# An antibody Fv against a Salibaculum HPt domain-containing protein

We start with an antibody Fv that sits across a largely helical surface of its target, an HPt domain-containing protein from Salibaculum. Nothing here is measured: every structure and every outcome is computed.

The target: MRAEDLLEACLTDLGRHLRRLEDDYRLAEGERLEKRLRAIVGLAERIGMRHVARVGADAHYCHMAGDEPALAATLSRLMRLLTASLDEIGLTRPLS

The starting design: VH: QITLKESGPTLVKPTQTLTLTCTVSGFSLTRYEVNWIRQPPGKALEWLGVIFFTGSVFYNAAFMSRLTITKDNSKNQVVLTMNNMDPVDTATYYCARLQEGIDEIIKAYWGQGTLVTVSS VL: DIQMTQSPSSLSASVGDRVTITCKASQDIIDMLAWYQQKPGKAPKLLIYDASSLETGVPDRFSGSGYGTDFTFTISSLQPEDIATYFCQQQAETPLTFGQGTKLEIK

Modelled complex:
Amino acid sequence: MRAEDLLEACLTDLGRHLRRLEDDYRLAEGERLEKRLRAIVGLAERIGMRHVARVGADAHYCHMAGDEPALAATLSRLMRLLTASLDEIGLTRPLS
Amino acid sequence: QITLKESGPTLVKPTQTLTLTCTVSGFSLTRYEVNWIRQPPGKALEWLGVIFFTGSVFYNAAFMSRLTITKDNSKNQVVLTMNNMDPVDTATYYCARLQEGIDEIIKAYWGQGTLVTVSS
Amino acid sequence: DIQMTQSPSSLSASVGDRVTITCKASQDIIDMLAWYQQKPGKAPKLLIYDASSLETGVPDRFSGSGYGTDFTFTISSLQPEDIATYFCQQQAETPLTFGQGTKLEIK
Repeated sequence: MRAEDLLEACLTDLGRHLRRLEDDYRLAEGERLEKRLRAIVGLAERIGMRHVARVGADAHYCHMAGDEPALAATLSRLMRLLTASLDEIGLTRPLS
Repeated sequence: QITLKESGPTLVKPTQTLTLTCTVSGFSLTRYEVNWIRQPPGKALEWLGVIFFTGSVFYNAAFMSRLTITKDNSKNQVVLTMNNMDPVDTATYYCARLQEGIDEIIKAYWGQGTLVTVSS
Repeated sequence: DIQMTQSPSSLSASVGDRVTITCKASQDIIDMLAWYQQKPGKAPKLLIYDASSLETGVPDRFSGSGYGTDFTFTISSLQPEDIATYFCQQQAETPLTFGQGTKLEIK
């Protein structure tokens, strides 16, 4: 499999997880949120998105520690960062 | 209204190349991916590949040596080409959009499918 | 790649029966699993997405549950029009993959 194909697949998979991430948090689905954060970090690491991986790991840590204010802050940052990164390469849902 | 429709030959001889066209309406190929899936008679669905909005393609490893997916954004067409057809490739071929839009209430759109028979 | 193992491969039941079909993923897909209904000569019709969410227009006798690797699809009271083949599909990662299908027949 070509490296370009792997990159596009991982970016698409990141987009799928991003679209579900807010619901996990809003609906208090803690186990789902934990696993989705780990999936996002793993995907980001595979393709070298270091900042996404770092913020995702921070959100995961805050979630596991039960620190709700810190989780809300890091999760909001992660969603903004991932949205911006995917918009730059055109993989997120278009705004218009 | 979002639709996908497969078109192309229904009978192909062994060793020949199959070309199928998926014509989409109600959404832009510059924003959404399109998947190709096939189903041999009485058997499970087999995912063949996807063409992303960027034009990049991810193929099922089992088919990638003889499979090509391309598109023309301005014509709203996605094209599947499969070389060296064999009777085991007899199947109904579908194109599908399996990715929902942000404000959309329907989560998947499938074409009606086209049966391709590979026979002498 | 994520393998989807579906069981049983066929099932015979009476009208009014509760029907259960299972699907197992070879790795954790969280809740990113869909269930489809397919009648002969027709394209698959999405019934359940995200393991348990009902697609628009689908009767509430259809339901799904599960998380991680083990998923269940249920018809609470089988109707004659439910004769079909049912498939699961994971949407967690590319390549997208399908279960082998369960053919449901009325006794």

Numbering runs sequentially along each chain. The heavy chain's CDR-H2 lays aromatic rings against target E8, A9 and T12 and the loop at G90 and L91. The light chain faces a basic stretch of the target, including R16, R20, R32, K35 and R36. We compare each candidate with the parent sequence, meaning the best design so far.

## Heavy T54→L

Following heavy T54→L, the target is predicted to be bound far worse than by the parent sequence. Threonine hydrogen-bonds to target E8, and with leucine the complex cannot be placed reliably. Losing a small hydroxyl beside an acid is a plausible cause.

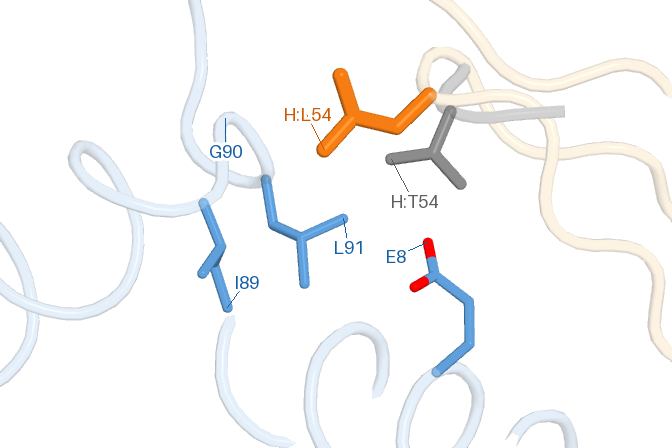
Heavy T54→L near target E8 and L91, with the old side chain gray, the new one orange and target residues blue. These views use one predicted model apiece and draw its polar contacts as dashes; some don't hold up in repeat predictions, and the text doesn't count them.

## Light I30→K

For the candidate carrying light I30→K, modelled association is strongly disfavored. Isoleucine rests against target R32, K35 and R36. The lysine's placement is uncertain, but a positive charge among those three would probably be repelled.

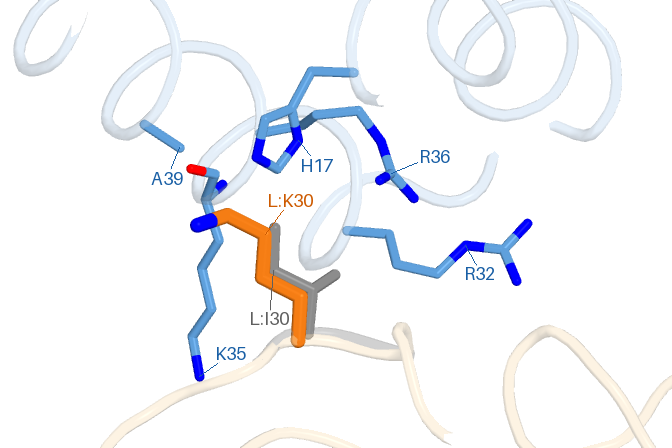
Light I30→K, laid onto the earlier pose beside target R32, K35 and R36.

## Light D31→Y

Light D31→Y raises a flag for a large predicted loss of affinity. Aspartate forms salt bridges with target R32 and R36, despite lying near target D24. Tyrosine yields no dependable pose, and the bridges seem to outweigh any relief from that repulsion.

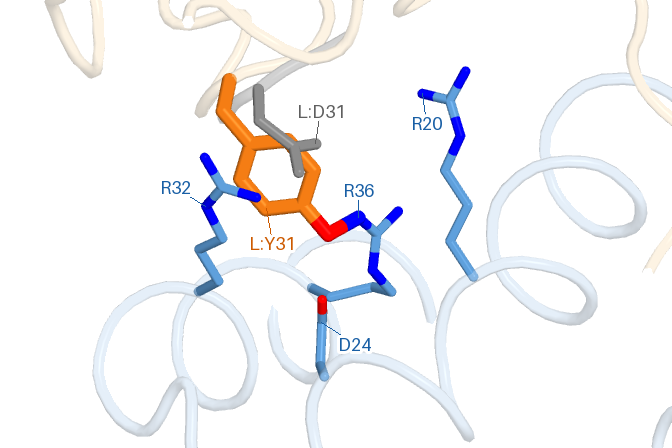
Light D31→Y with target D24, R32 and R36.

## Light A92→D

If we introduce light A92→D, we expect much looser binding. Alanine only grazes target D13 and H17, and the new arrangement is unresolved. Aspartate may crowd the spot or be repelled by target D13.

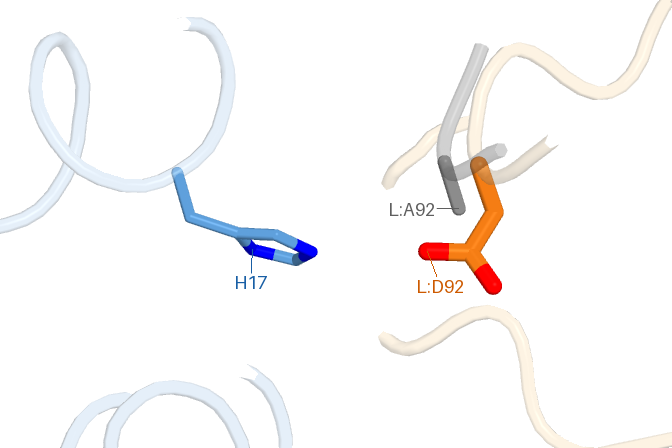
Light A92→D, laid onto the earlier pose beside target H17.

## Heavy F53→Q

After heavy F53→Q, the target is predicted to be held about as well as before. Phenylalanine lies against target G90 and L91. Glutamine keeps only the L91 contact, while heavy E100 gains a salt bridge to target R20. Apparently the ring is dispensable, but the parent sequence stays.

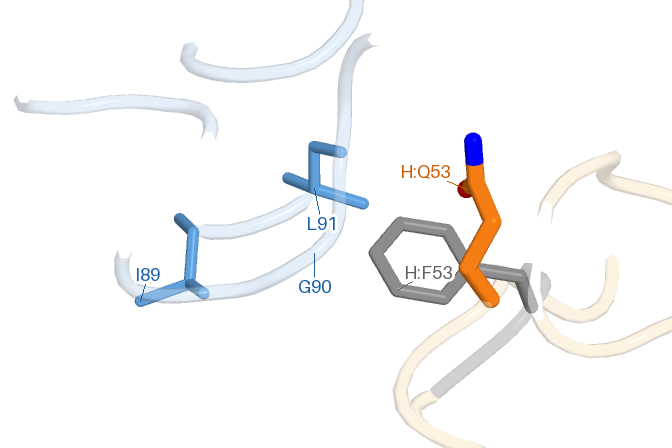
Heavy F53→Q with target I89, G90 and L91.

## Light M32→Y

With light M32→Y, computed association is heavily disfavored. Methionine nestles among target R16, H17 and R20, whereas tyrosine leaves the pose in doubt. Perhaps a flexible chain fits where a rigid ring cannot.

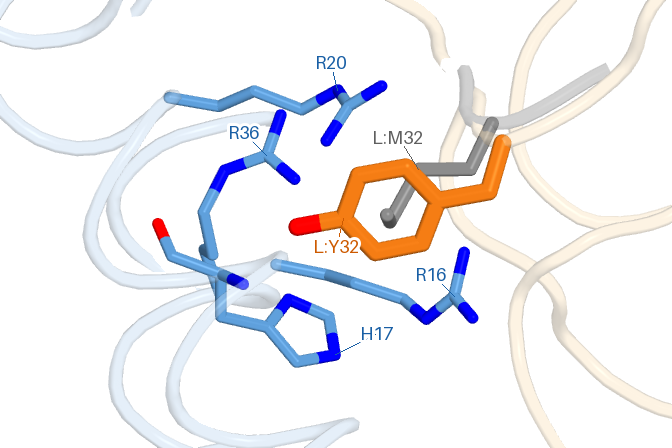
Light M32→Y, laid onto the earlier pose among target R16, H17 and R20.

## Heavy F52→R

We flag heavy F52→R for a predicted drop in affinity. Phenylalanine covers target E8, A9 and T12. Arginine could in principle pair with that glutamate, yet no trustworthy pose emerges. This patch seems to prefer a broad nonpolar face.

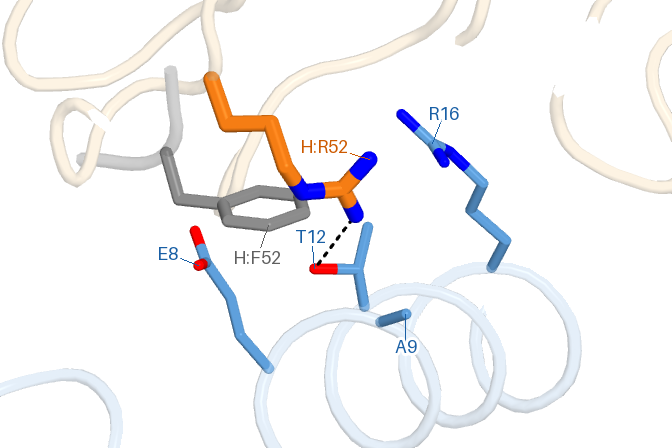
Heavy F52→R with target E8, A9 and T12.

## Heavy F53→V and light D28→W

If we combine heavy F53→V and light D28→W, we see looser modelled binding. We give up the ring against target G90 and L91 and the acid bridging to target K35. The new contacts are uncertain, and we cannot blame either substitution alone.

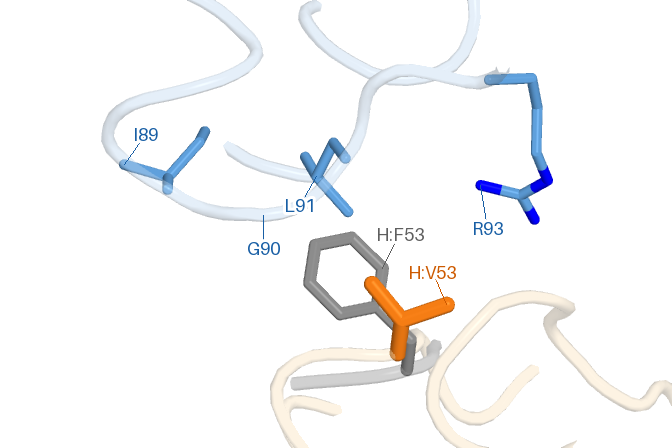
Heavy F53→V with target G90, L91 and R93.

## Light D50→Y

Following light D50→Y, predicted binding roughly matches that of the parent sequence, which we retain. Tyrosine still leans on target R20 but cannot form aspartate's salt bridge. Light M32 loses touch with that arginine, while light D31 gains a bridge to it, possibly compensating.

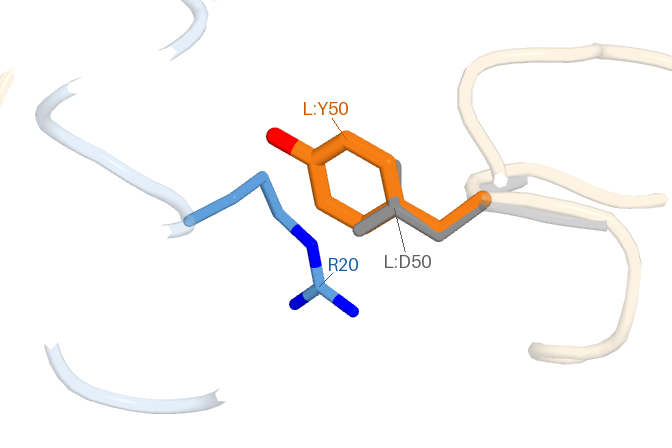
Light D50→Y with target R20.

## Light D28→E

For the candidate carrying light D28→E, modelled association is favored over the parent sequence. Both acids touch target K35 and form a salt bridge with it, and elsewhere heavy E100 gains a bridge to target R20. Extra reach may ease the pairing, though the local contacts don't explain the gain. We carry light E28 forward.

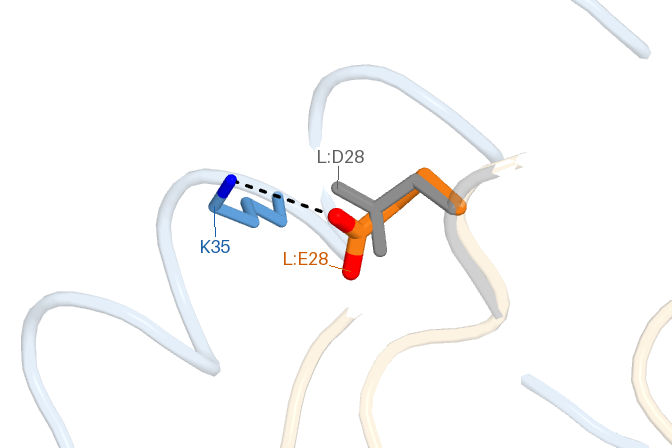
Light D28→E with target K35.

## Light L96→I

The flag on light L96→I is a steep fall in predicted affinity. Leucine merely brushes target R16, and the isoleucine candidate has no reliable placement. So slight a contact doesn't account for the loss.

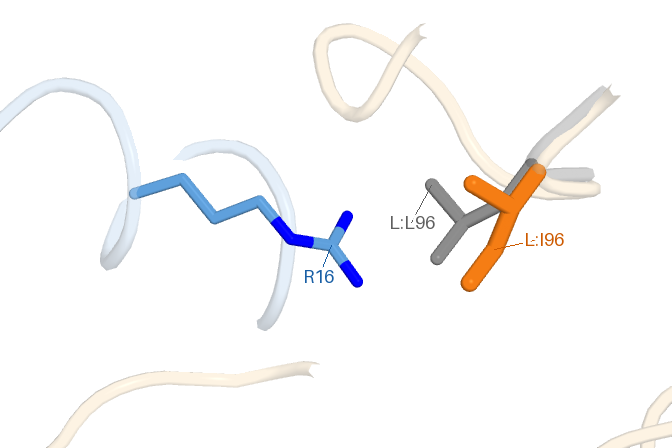
Light L96→I with target R16.

## Heavy F52→H and light I30→E

If we introduce heavy F52→H with light I30→E, we expect far looser binding. Polar groups replace the ring on target E8, A9 and T12 and the isoleucine against target R32, K35 and R36, and the pose becomes uncertain. Lost nonpolar contact is a reasonable guess, but we cannot separate the two effects.

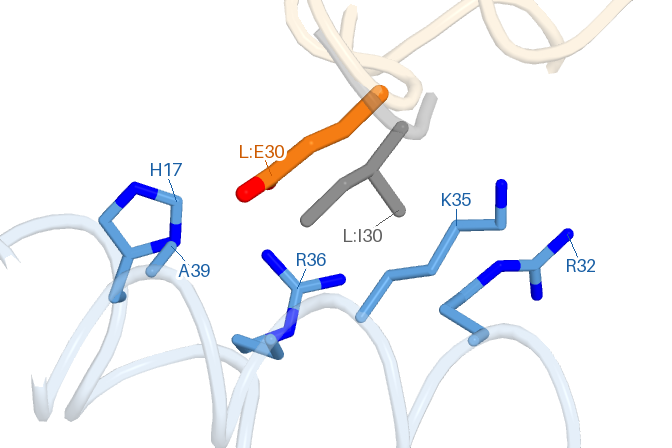
Light I30→E, laid onto the earlier pose beside target R32, K35 and R36.

## Heavy F53→R and heavy V57→T

Following heavy F53→R and V57→T, the target is predicted to be bound better. Arginine preserves the contacts with target G90 and L91 and adds a hydrogen bond to the G90 backbone. Threonine, like valine, hardly reaches target D5, while light L96 settles against target R16. The contacts point toward arginine, but the gain belongs to the pair, and both join the parent sequence.

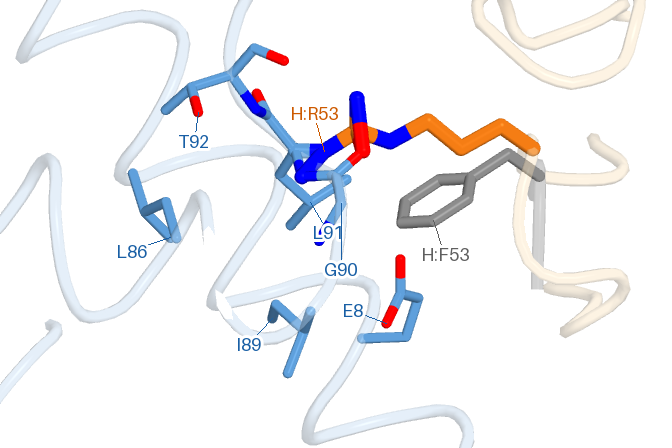
Heavy F53→R with target I89, G90 and L91.

## Heavy R53→N

With heavy R53→N, computed association is strongly disfavored. Arginine's hold on target G90 and L91 disappears, and asparagine makes no lasting contact. Heavy I102 also leaves target R93, and light L96 leaves target R16. Since heavy T57 remains, arginine itself matters here, and asparagine is probably too short.

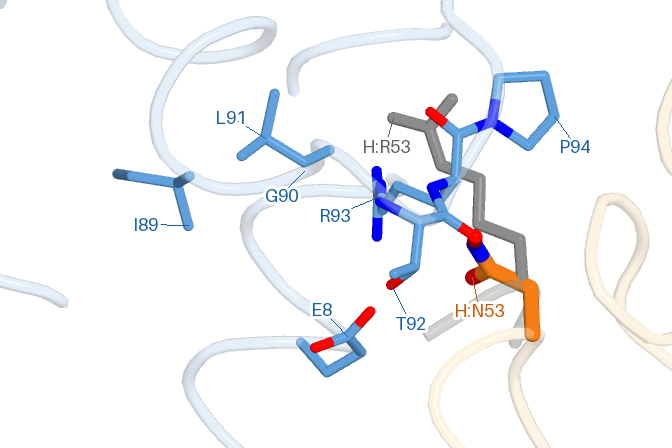
Heavy R53→N with target G90, L91 and R93.

## Light Q91→D

We flag light Q91→D for a predicted gain in affinity. Glutamine only skims target R16 and R20, whereas aspartate sits against the first and forms a salt bridge with the second. Light D50 gains a bridge to target R19, although heavy I102 loses target R93 and light L96 loses target R16. An acid seems well suited between two arginines, and we keep it.

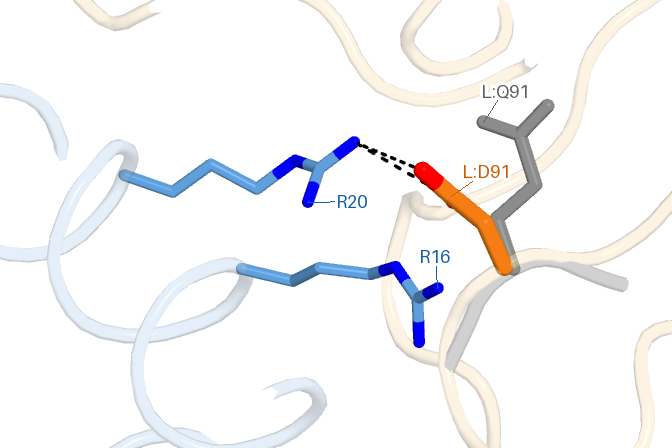
Light Q91→D with target R16 and R20.

## Heavy R53→H

If we introduce heavy R53→H, we see looser modelled binding. In this parent sequence, arginine hydrogen-bonds to the backbone of target I89 and G90. Histidine retains only the contact with target L91, and light D50 loses its bridge to target R19. Again, reach may be what is missing.

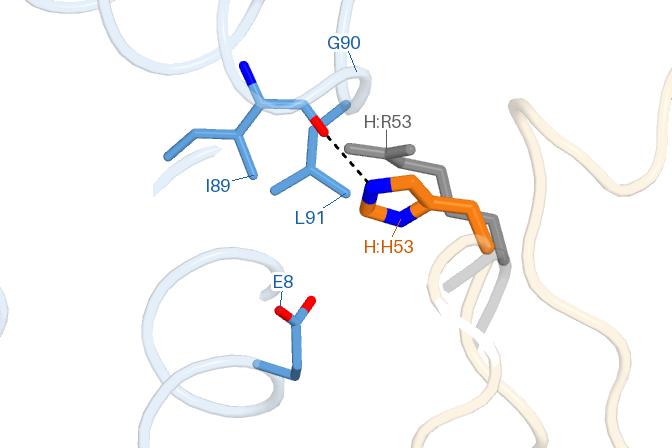
Heavy R53→H with target I89, G90 and L91.

## The resulting design

The best candidate carries heavy F53→R and V57→T with light D28→E and Q91→D. It is predicted to bind far better than the start, with a confidently modelled interface.

Its sequence: VH: QITLKESGPTLVKPTQTLTLTCTVSGFSLTRYEVNWIRQPPGKALEWLGVIFRTGSTFYNAAFMSRLTITKDNSKNQVVLTMNNMDPVDTATYYCARLQEGIDEIIKAYWGQGTLVTVSS VL: DIQMTQSPSSLSASVGDRVTITCKASQEIIDMLAWYQQKPGKAPKLLIYDASSLETGVPDRFSGSGYGTDFTFTISSLQPEDIATYFCQQDAETPLTFGQGTKLEIK

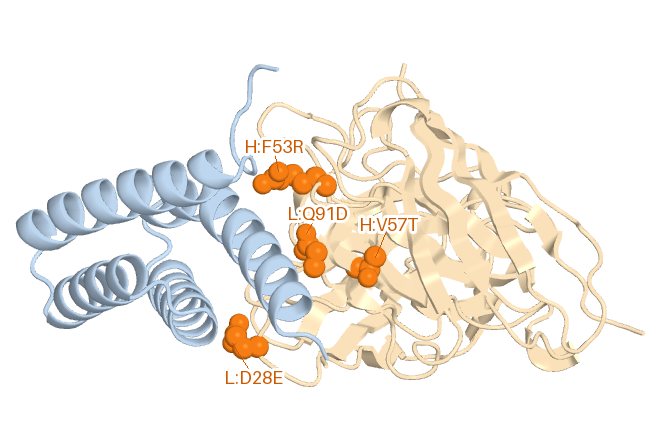
The whole final complex, with the target pale blue, the binder pale orange and side chains that differ from the start as orange spheres.

So what does this target want? On its basic face, the predictions favor well-placed acids: light E28 at target K35, light D31 at target R32 and R36, and light D91 at target R20. Heavy E33 also pairs with target R16, though we never vary it, and light D50 can give way to tyrosine. Among these charges, the predictions favor keeping nonpolar light I30, M32 and L96, along with small light A92.

On the heavy chain, they favor aromatic F52 over target A9 and T12, small polar T54 beside target E8, and a long hydrogen-bond donor, R53, reaching the target's backbone at I89 and G90.

They argue against positive charge at light 30 or heavy 52, tyrosine at light 31 or 32, and shorter replacements for heavy R53. Nor do they welcome acids everywhere: aspartate is favored at light 91, but strongly disfavored one residue along, near target D13.